The nanobody covered a largely hydrophobic surface, formed by two helices and the neighboring strands and loops, on the large subunit of the splicing factor U2 snRNP auxiliary factor from Betaproteobacteria. All structures and outcomes here were model predictions, not experimental results.

Target sequence, possibly a single domain: MATIFISSLPFRADEAFIRNLFSPFGRVVSVDLHADWVNPTHEPYAYVDLETSDPKLAVDALDGQKFGQNHIRVHKRVILPTSPVKAV

Starting nanobody: EVQLVESGGRLVRTGGSLRLSCAASGFTSSNVIMGWFRQAPGKEREVVAAILTSTGKAWHADFVKGRFTISRDNAKNTVYLQMNSLKPEDTAVYYCAALEFTGSPSVYNYWGQGTQVTVSS

Folding the sequences together gives this model.
């Protein structure tokens, strides 16, 4: 299981968009999409839990892909049993 | 209609080499990532390699680096997997898959039927 962060999503990207994007690389367990259709300056982003044999390959192949005027950004997060991400 | 047709799977001995092909048709976009995936009986499907067909940039899974190479021939709309130094652990059905990115900010994925690779001792 890996948690993947994706941002700079195209306007009105939905959960299906994200599932189609990641599903070749493994089983999409969950999608936590954050979008604000009222605030046009809000940049949509999501957390994706993916069961995959190679999360680095999935991230590296998808990072920077172009959708219209957007270049999506994809980063892997390490899931630790007791470590919430609080680096700053 | 997008179609992906794999070929080239067969029985080979440990240490042998094999080249898989995936012929593609029906894409409406030039922005496509193609890849190879494999699944052994009773195991989960795993990514082997991927290639961005527009540029030829390729990514390989860590377990195959130095042994397998993905490549493309855009004139034939075909992607290849060159497999060298084969091991019994490489025995699996190998699938071709594609991600097509369209301008109506949609993404579609497609799968081939699979081709069997068997590596004997």
């Amino acid at each position: 299981m890996a948690t993947i962060f994706i941002s700079s999503l195209p306007f009105r990207a939905d959960e299906a968009f994200i599932r189609n994007l990641f599903s070749p690389f493994g089983r999409v367990v969950s999608v936590d999409l954050h979008a604000d259709w009222v605030n046009p300056t809000h940049e949509p982003y999501a957390y994706v839990d993916l069961e995959t044999s190679d999360p680095k390959l999935a991230v590296d192949a998808l990072d920077g892909q172009k959708f219209g005027q957007n270049h999506i950004r994809v980063h892997k997060r390490v899931i630790l049993p007791t470590s919430p991400v609080k680096a700053v | 209609e997008v179609q992906l047709v794999e070929s080239g799977g067969r029985l080979v001995r440990t240490g042998g080499s094999l080249r898989l092909s995936c012929a593609a048709s029906g894409f409406t976009s030039s922005n496509v990532i193609m890849g190879w995936f494999r699944q052994a009986p009773g195991k989960e499907r795993e990514v082997v390699a991927a290639i961005l067909t527009s540029t030829g940039k390729a990514w390989h899974a860590d377990f195959v680096k130095g042994r397998f190479t993905i490549s493309r021939d855009n004139a034939k709309n075909t992607v290849y997997l060159q497999m060298n130094s084969l091991k019994p652990e490489d025995t699996a059905v190998y699938y071709c898959a594609a991600l097509e990115f369209t301008g109506s900010p949609s993404v579609y994925n497609y799968w081939g039927q699979g081709t069997q690779v068997t590596v004997s001792s």

Numbering ran sequentially along each chain, without an antibody scheme. At the start, the binder's CDR3 lay across target F17, L21, P24, F25 and F67, CDR1 met target A61, Q65 and K66, and CDR2 reached target L57. Each mutant was built on the best design so far, called the working design.

## Mutant 1: N31Q/L99N

Swapping in N31Q/L99N gave a far weaker predicted binder. In CDR1, N31 had hydrogen-bonded to the backbone of target K66, while L99 in CDR3 had rested on target L21, P24 and F25. The mutant could not be placed reliably. A polar amide probably suited that hydrophobic patch poorly, but neither mutation was tested alone.

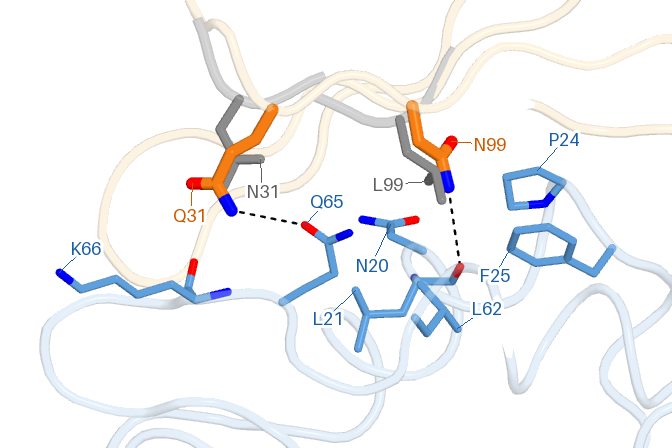
L99N and N31Q, with old side chains in gray, new ones in orange, and target residues including L21, P24, F25 and K66 in blue. Only one of the repeated predictions is pictured each time, with dashes for its possible hydrogen bonds; a bond that most other predictions lack is treated as absent in the text.

## Mutant 2: V107I

Introduced into the working design, V107I produced a gain in predicted binding and was kept. This CDR3 residue touched target F17, N20, L21 and F67 both before and after, so the extra carbon may have filled the site better. The pose also moved: binder N31 gained a hydrogen bond to target Q65, and binder I33 left Q65 for target P24 and F25, which binder F37 gave up.

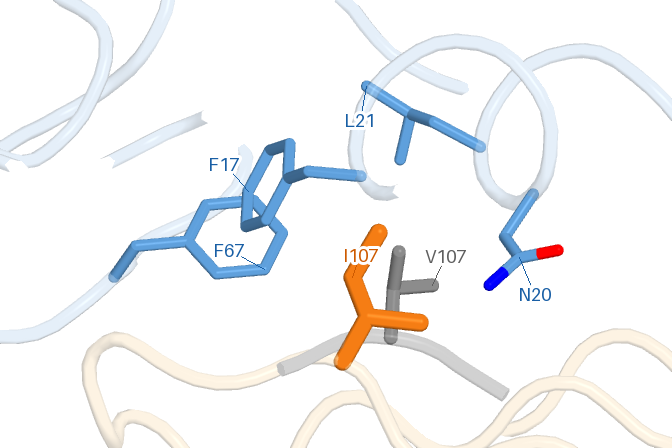
V107I beside target F17, N20, L21 and F67.

## Mutant 3: L99V/P105Y

For the binder carrying L99V/P105Y, modelled association was strongly disfavored relative to the working design. In CDR3, the shorter V99 kept target P24 but lost L21, and Y105 met target P10 and R12 where proline had met G68. The binder shifted, losing the new contacts of its N31 and I33. Either mutation could have been responsible.

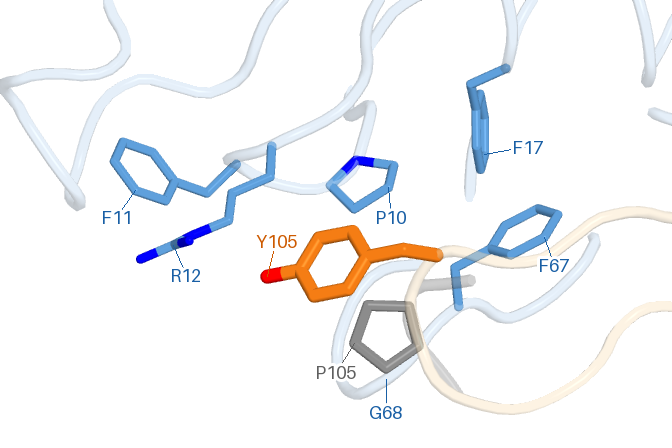
P105Y with target P10, R12, F17, F67 and G68.

## Mutant 4: A50G

The call for A50G was that predicted binding fell sharply. A50 in CDR2 had only grazed target P24, and the glycine mutant had no dependable pose. So light a contact did not explain the loss, though glycine may have loosened the binder's own structure.

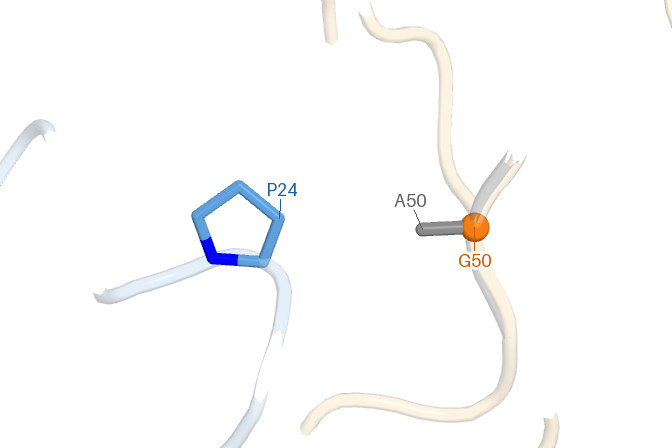
A50G near target P24, with the mutant laid onto the earlier design's pose.

## Mutant 5: A58S/N109L

Against the working design, A58S/N109L won on predicted affinity, and both mutations were carried forward. In CDR2, A58 had brushed target L57, whereas serine made no consistent contact. In CDR3, L109 turned a marginal contact with target N20 into packing, while binder I107 lost target N20 and L21. The leucine offered a plausible explanation, but its effect was not separated from the serine's.

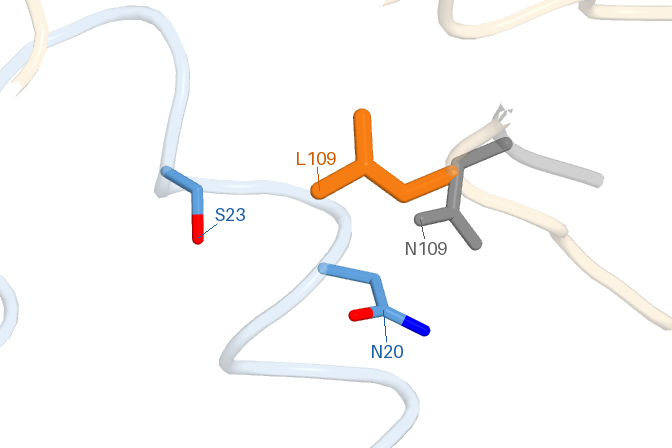
N109L beside target N20 and S23.

## Mutant 6: S104A

With S104A swapped in, the nanobody was predicted to bind about like the working design, which stayed unchanged. Serine and alanine at this CDR3 position both skimmed target K66, F67 and G68, suggesting that the hydroxyl contributed little.

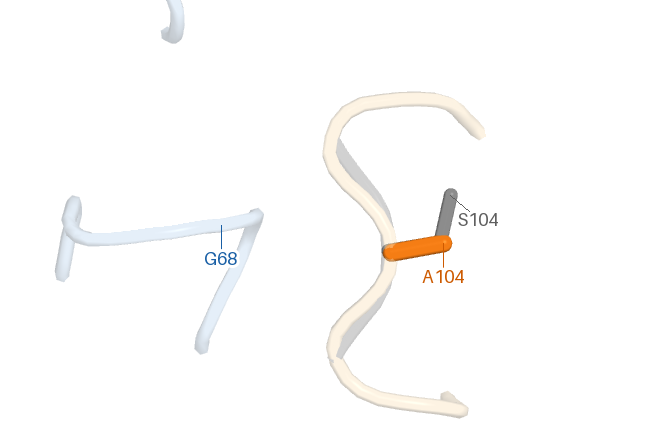
S104A next to target G68.

## Mutant 7: G103K

Introducing G103K produced a large loss in computed binding. G103 in CDR3 had shared a main-chain hydrogen bond with target G68, whereas lysine held no steady contact. The pose changed, separating binder N31 from target Q65 and binder I33 from target P24 and F25. Glycine allows backbone angles that other residues resist, and the loop may have needed them to form that bond.

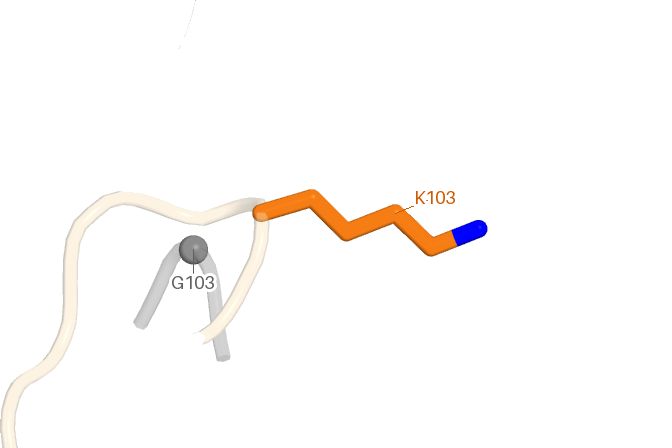
G103K, with the old binder laid onto the new pose and no target residue close enough to draw.

## Mutant 8: P105Y

With P105Y alone, predicted association was heavily disfavored relative to the working design. Tyrosine again exchanged target G68 for P10 and R12, and the binder again moved, losing the same N31 and I33 contacts. The mutation was thus damaging without L99V, perhaps because proline's ring had held CDR3 in shape.

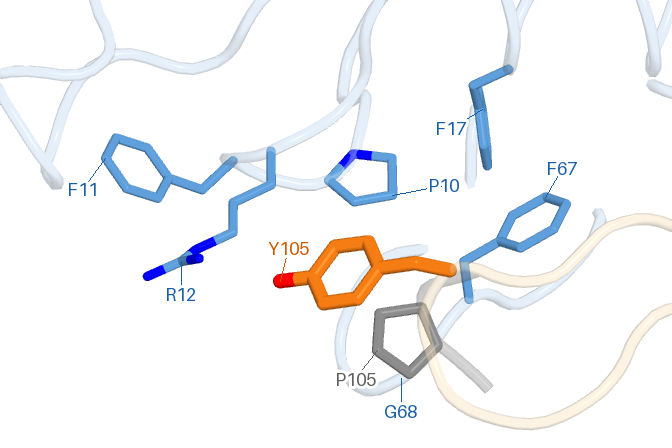
P105Y among target P10, F11, R12, F17, F67 and G68.

## Mutant 9: I33F/S106G

For I33F/S106G, the prediction was that binding dropped steeply. I33 in CDR1 had sat against target P24 and F25, while S106 in CDR3 had lightly touched target F17 and F67. No reliable pose emerged. Phenylalanine may have crowded the interface, or glycine may have slackened the loop, and the pair left this unresolved.

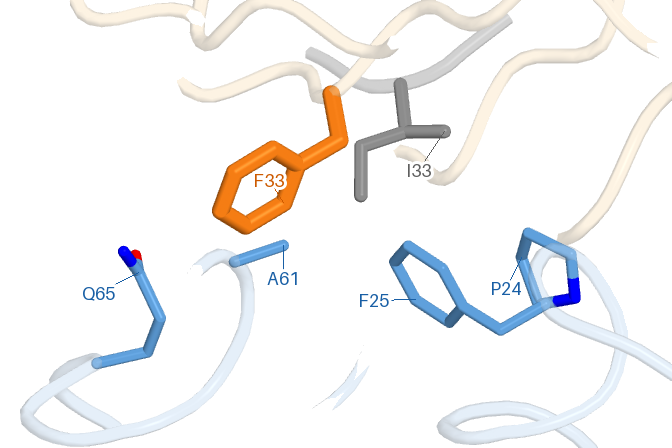
I33F with target P24, F25, A61 and Q65.

## Mutant 10: P105W

The P105W mutant lost to the working design on predicted affinity by a wide margin. Like tyrosine, tryptophan left target G68 for P10 and R12. In the altered pose, binder N31 lost target Q65, binder I33 lost target P24, and binder E44 approached the like-charged target E51. The larger ring's contacts apparently could not make up for removing proline.

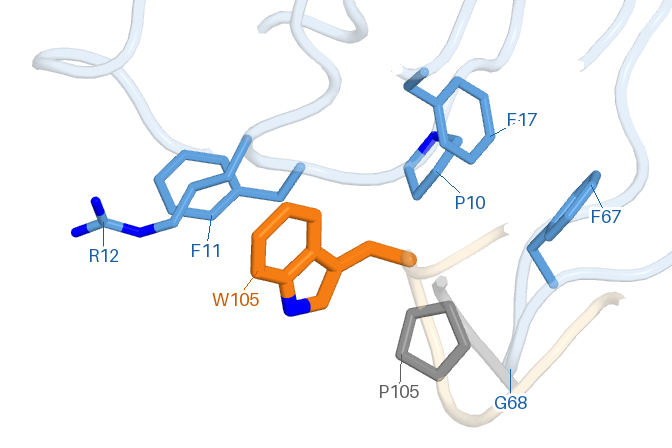
P105W with target P10, R12, F17, F67 and G68.

## Mutant 11: F101M/P105L

Swapping in F101M/P105L left a weaker predicted binder. F101 in CDR3 had spanned target L21, L62, Q65 and F67, of which methionine retained Q65 and F67. L105 traded target G68 for P10, R12, A13 and F17, and the pose shifted. Losing either the aromatic ring or the proline could have mattered, although the decline was milder than with an aromatic residue at binder position 105.

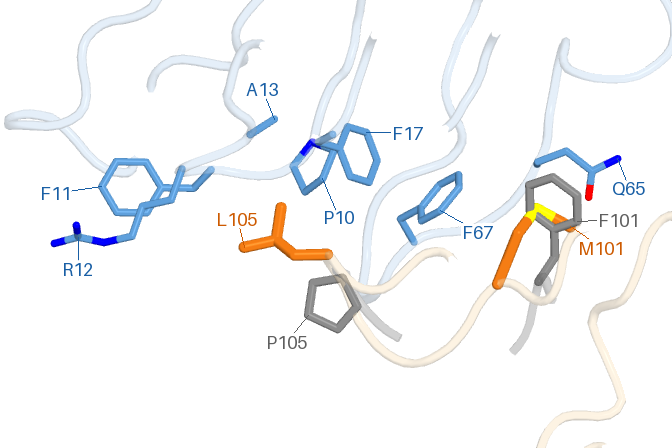
P105L and F101M with target P10, R12, A13, F17, Q65 and F67.

## Mutant 12: L109M

Placed in the working design, L109M produced essentially no net change in modelled binding, and leucine stayed. Methionine leaned on target P24 where leucine had leaned on target N20, apparently exchanging one contact for another of similar worth.

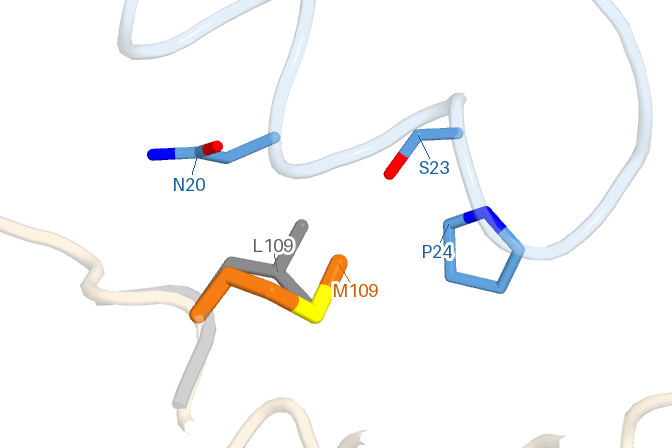
L109M beside target N20, S23 and P24.

## Mutant 13: I107F

For the binder carrying I107F, computed association was much less favorable than for the working design. Isoleucine had contacted target F17 and F67, and phenylalanine added N20 and L21. Binder S104 gained a backbone hydrogen bond with target G68, but binder F101 lost target L62. Despite its wider reach, the ring may have been too bulky for a site shared with F101.

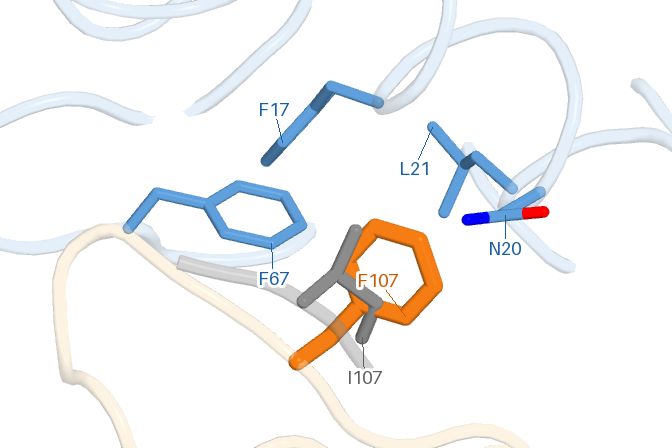
I107F against target F17, N20, L21 and F67.

## Mutant 14: A50W

The call on A50W was that expected binding went far down. Alanine's glancing contact with target P24 gave way to a complex that could not be modelled with confidence. Since glycine had also fared poorly, the position seemed to need a side chain while having little room for one.

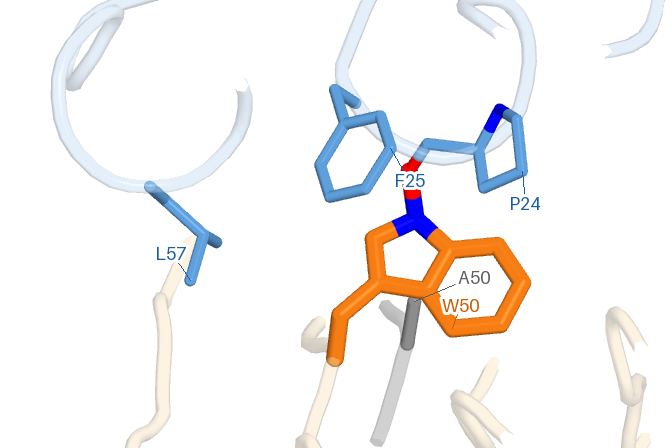
A50W with target P24, F25 and L57.

## Mutant 15: N31H/W59Y

Against the working design, N31H/W59Y lost heavily on predicted affinity. H31 preserved the hydrogen bond to target Q65 and added packing there. W59 in CDR2 had hydrogen-bonded to the backbone of target P24 and covered F25 and L57, whereas tyrosine lay on target L57, D60 and A61. As the binder moved, its I33 also left target P24 and F25. Withdrawal from that patch was a plausible cause, though neither mutation was isolated.

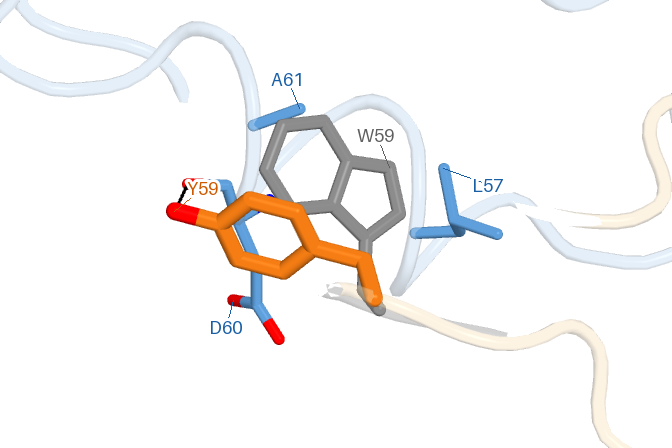
W59Y with target L57, D60 and A61, the old binder laid onto the new pose.

## Mutant 16: P105G

Once P105G was swapped in, the nanobody ended up a much weaker binder in the model. Glycine lost proline's packing on target G68 and only brushed target P10, R12, F17 and F67. The pose slid, with the familiar losses at binder N31 and I33. Bulk alone therefore could not explain the results at this position, which pointed toward a role for proline's rigidity.

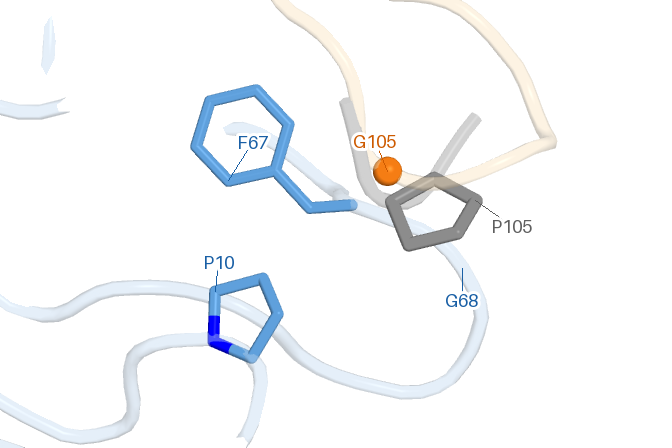
P105G near target P10, F67 and G68.

## Mutant 17: W59M

Introduced into the working design, W59M brought a gain in predicted binding and was kept. Methionine gave up the hydrogen bond to target P24, but retained target F25 and L57 and added D54. Binder L52 gained target L57, binder I107 regained target L21, and binder H60 formed a backbone hydrogen bond to target S53. A slimmer, flexible hydrophobic side chain may have let its neighbors settle closer.

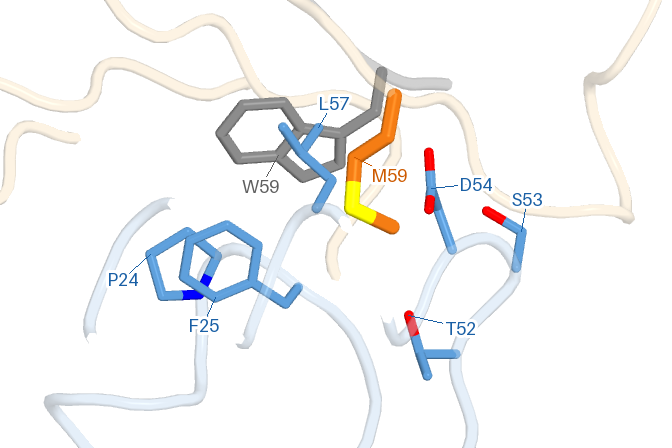
W59M with target P24, F25, S53, D54 and L57.

## What the predictions favored

The best design carried A58S/W59M/V107I/N109L. Its predicted binding was far better than the starting nanobody's, and its interface was modelled with confidence.

Final sequence: EVQLVESGGRLVRTGGSLRLSCAASGFTSSNVIMGWFRQAPGKEREVVAAILTSTGKSMHADFVKGRFTISRDNAKNTVYLQMNSLKPEDTAVYYCAALEFTGSPSIYLYWGQGTQVTVSS

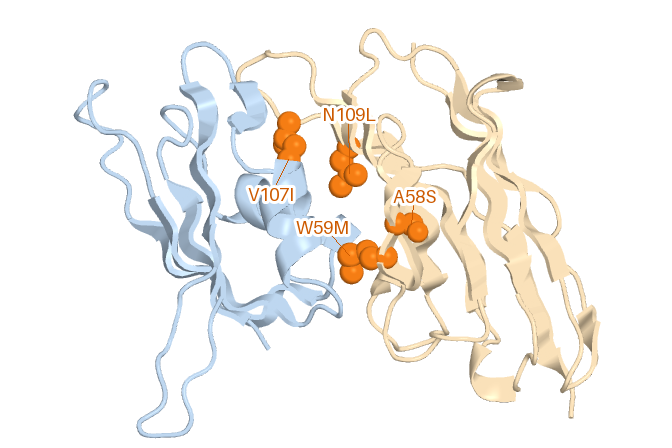
The whole final complex, with the target in pale blue, the binder in pale orange and side chains that differ from the start as orange spheres.

The predictions favored closely fitted hydrophobic side chains. On the binder, that meant isoleucine at 107 against target F17 and L21, and methionine at 59 against target F25 and L57. Binder I33, L99 and F101 covered the patch around target L21, P24, F25 and F67, although each was changed only alongside another mutation. Leucine and methionine served about equally at binder position 109, as did serine and alanine at 104.

The predictions also favored keeping binder G103 and P105 against target G68, and alanine at binder position 50. They disfavored phenylalanine at 107 and every tested replacement of P105. Among the weaker mutants, a shifted pose always took binder I33 off target P24 and usually broke the hydrogen bond from binder position 31 to target Q65. New contacts elsewhere never made up for leaving that arrangement.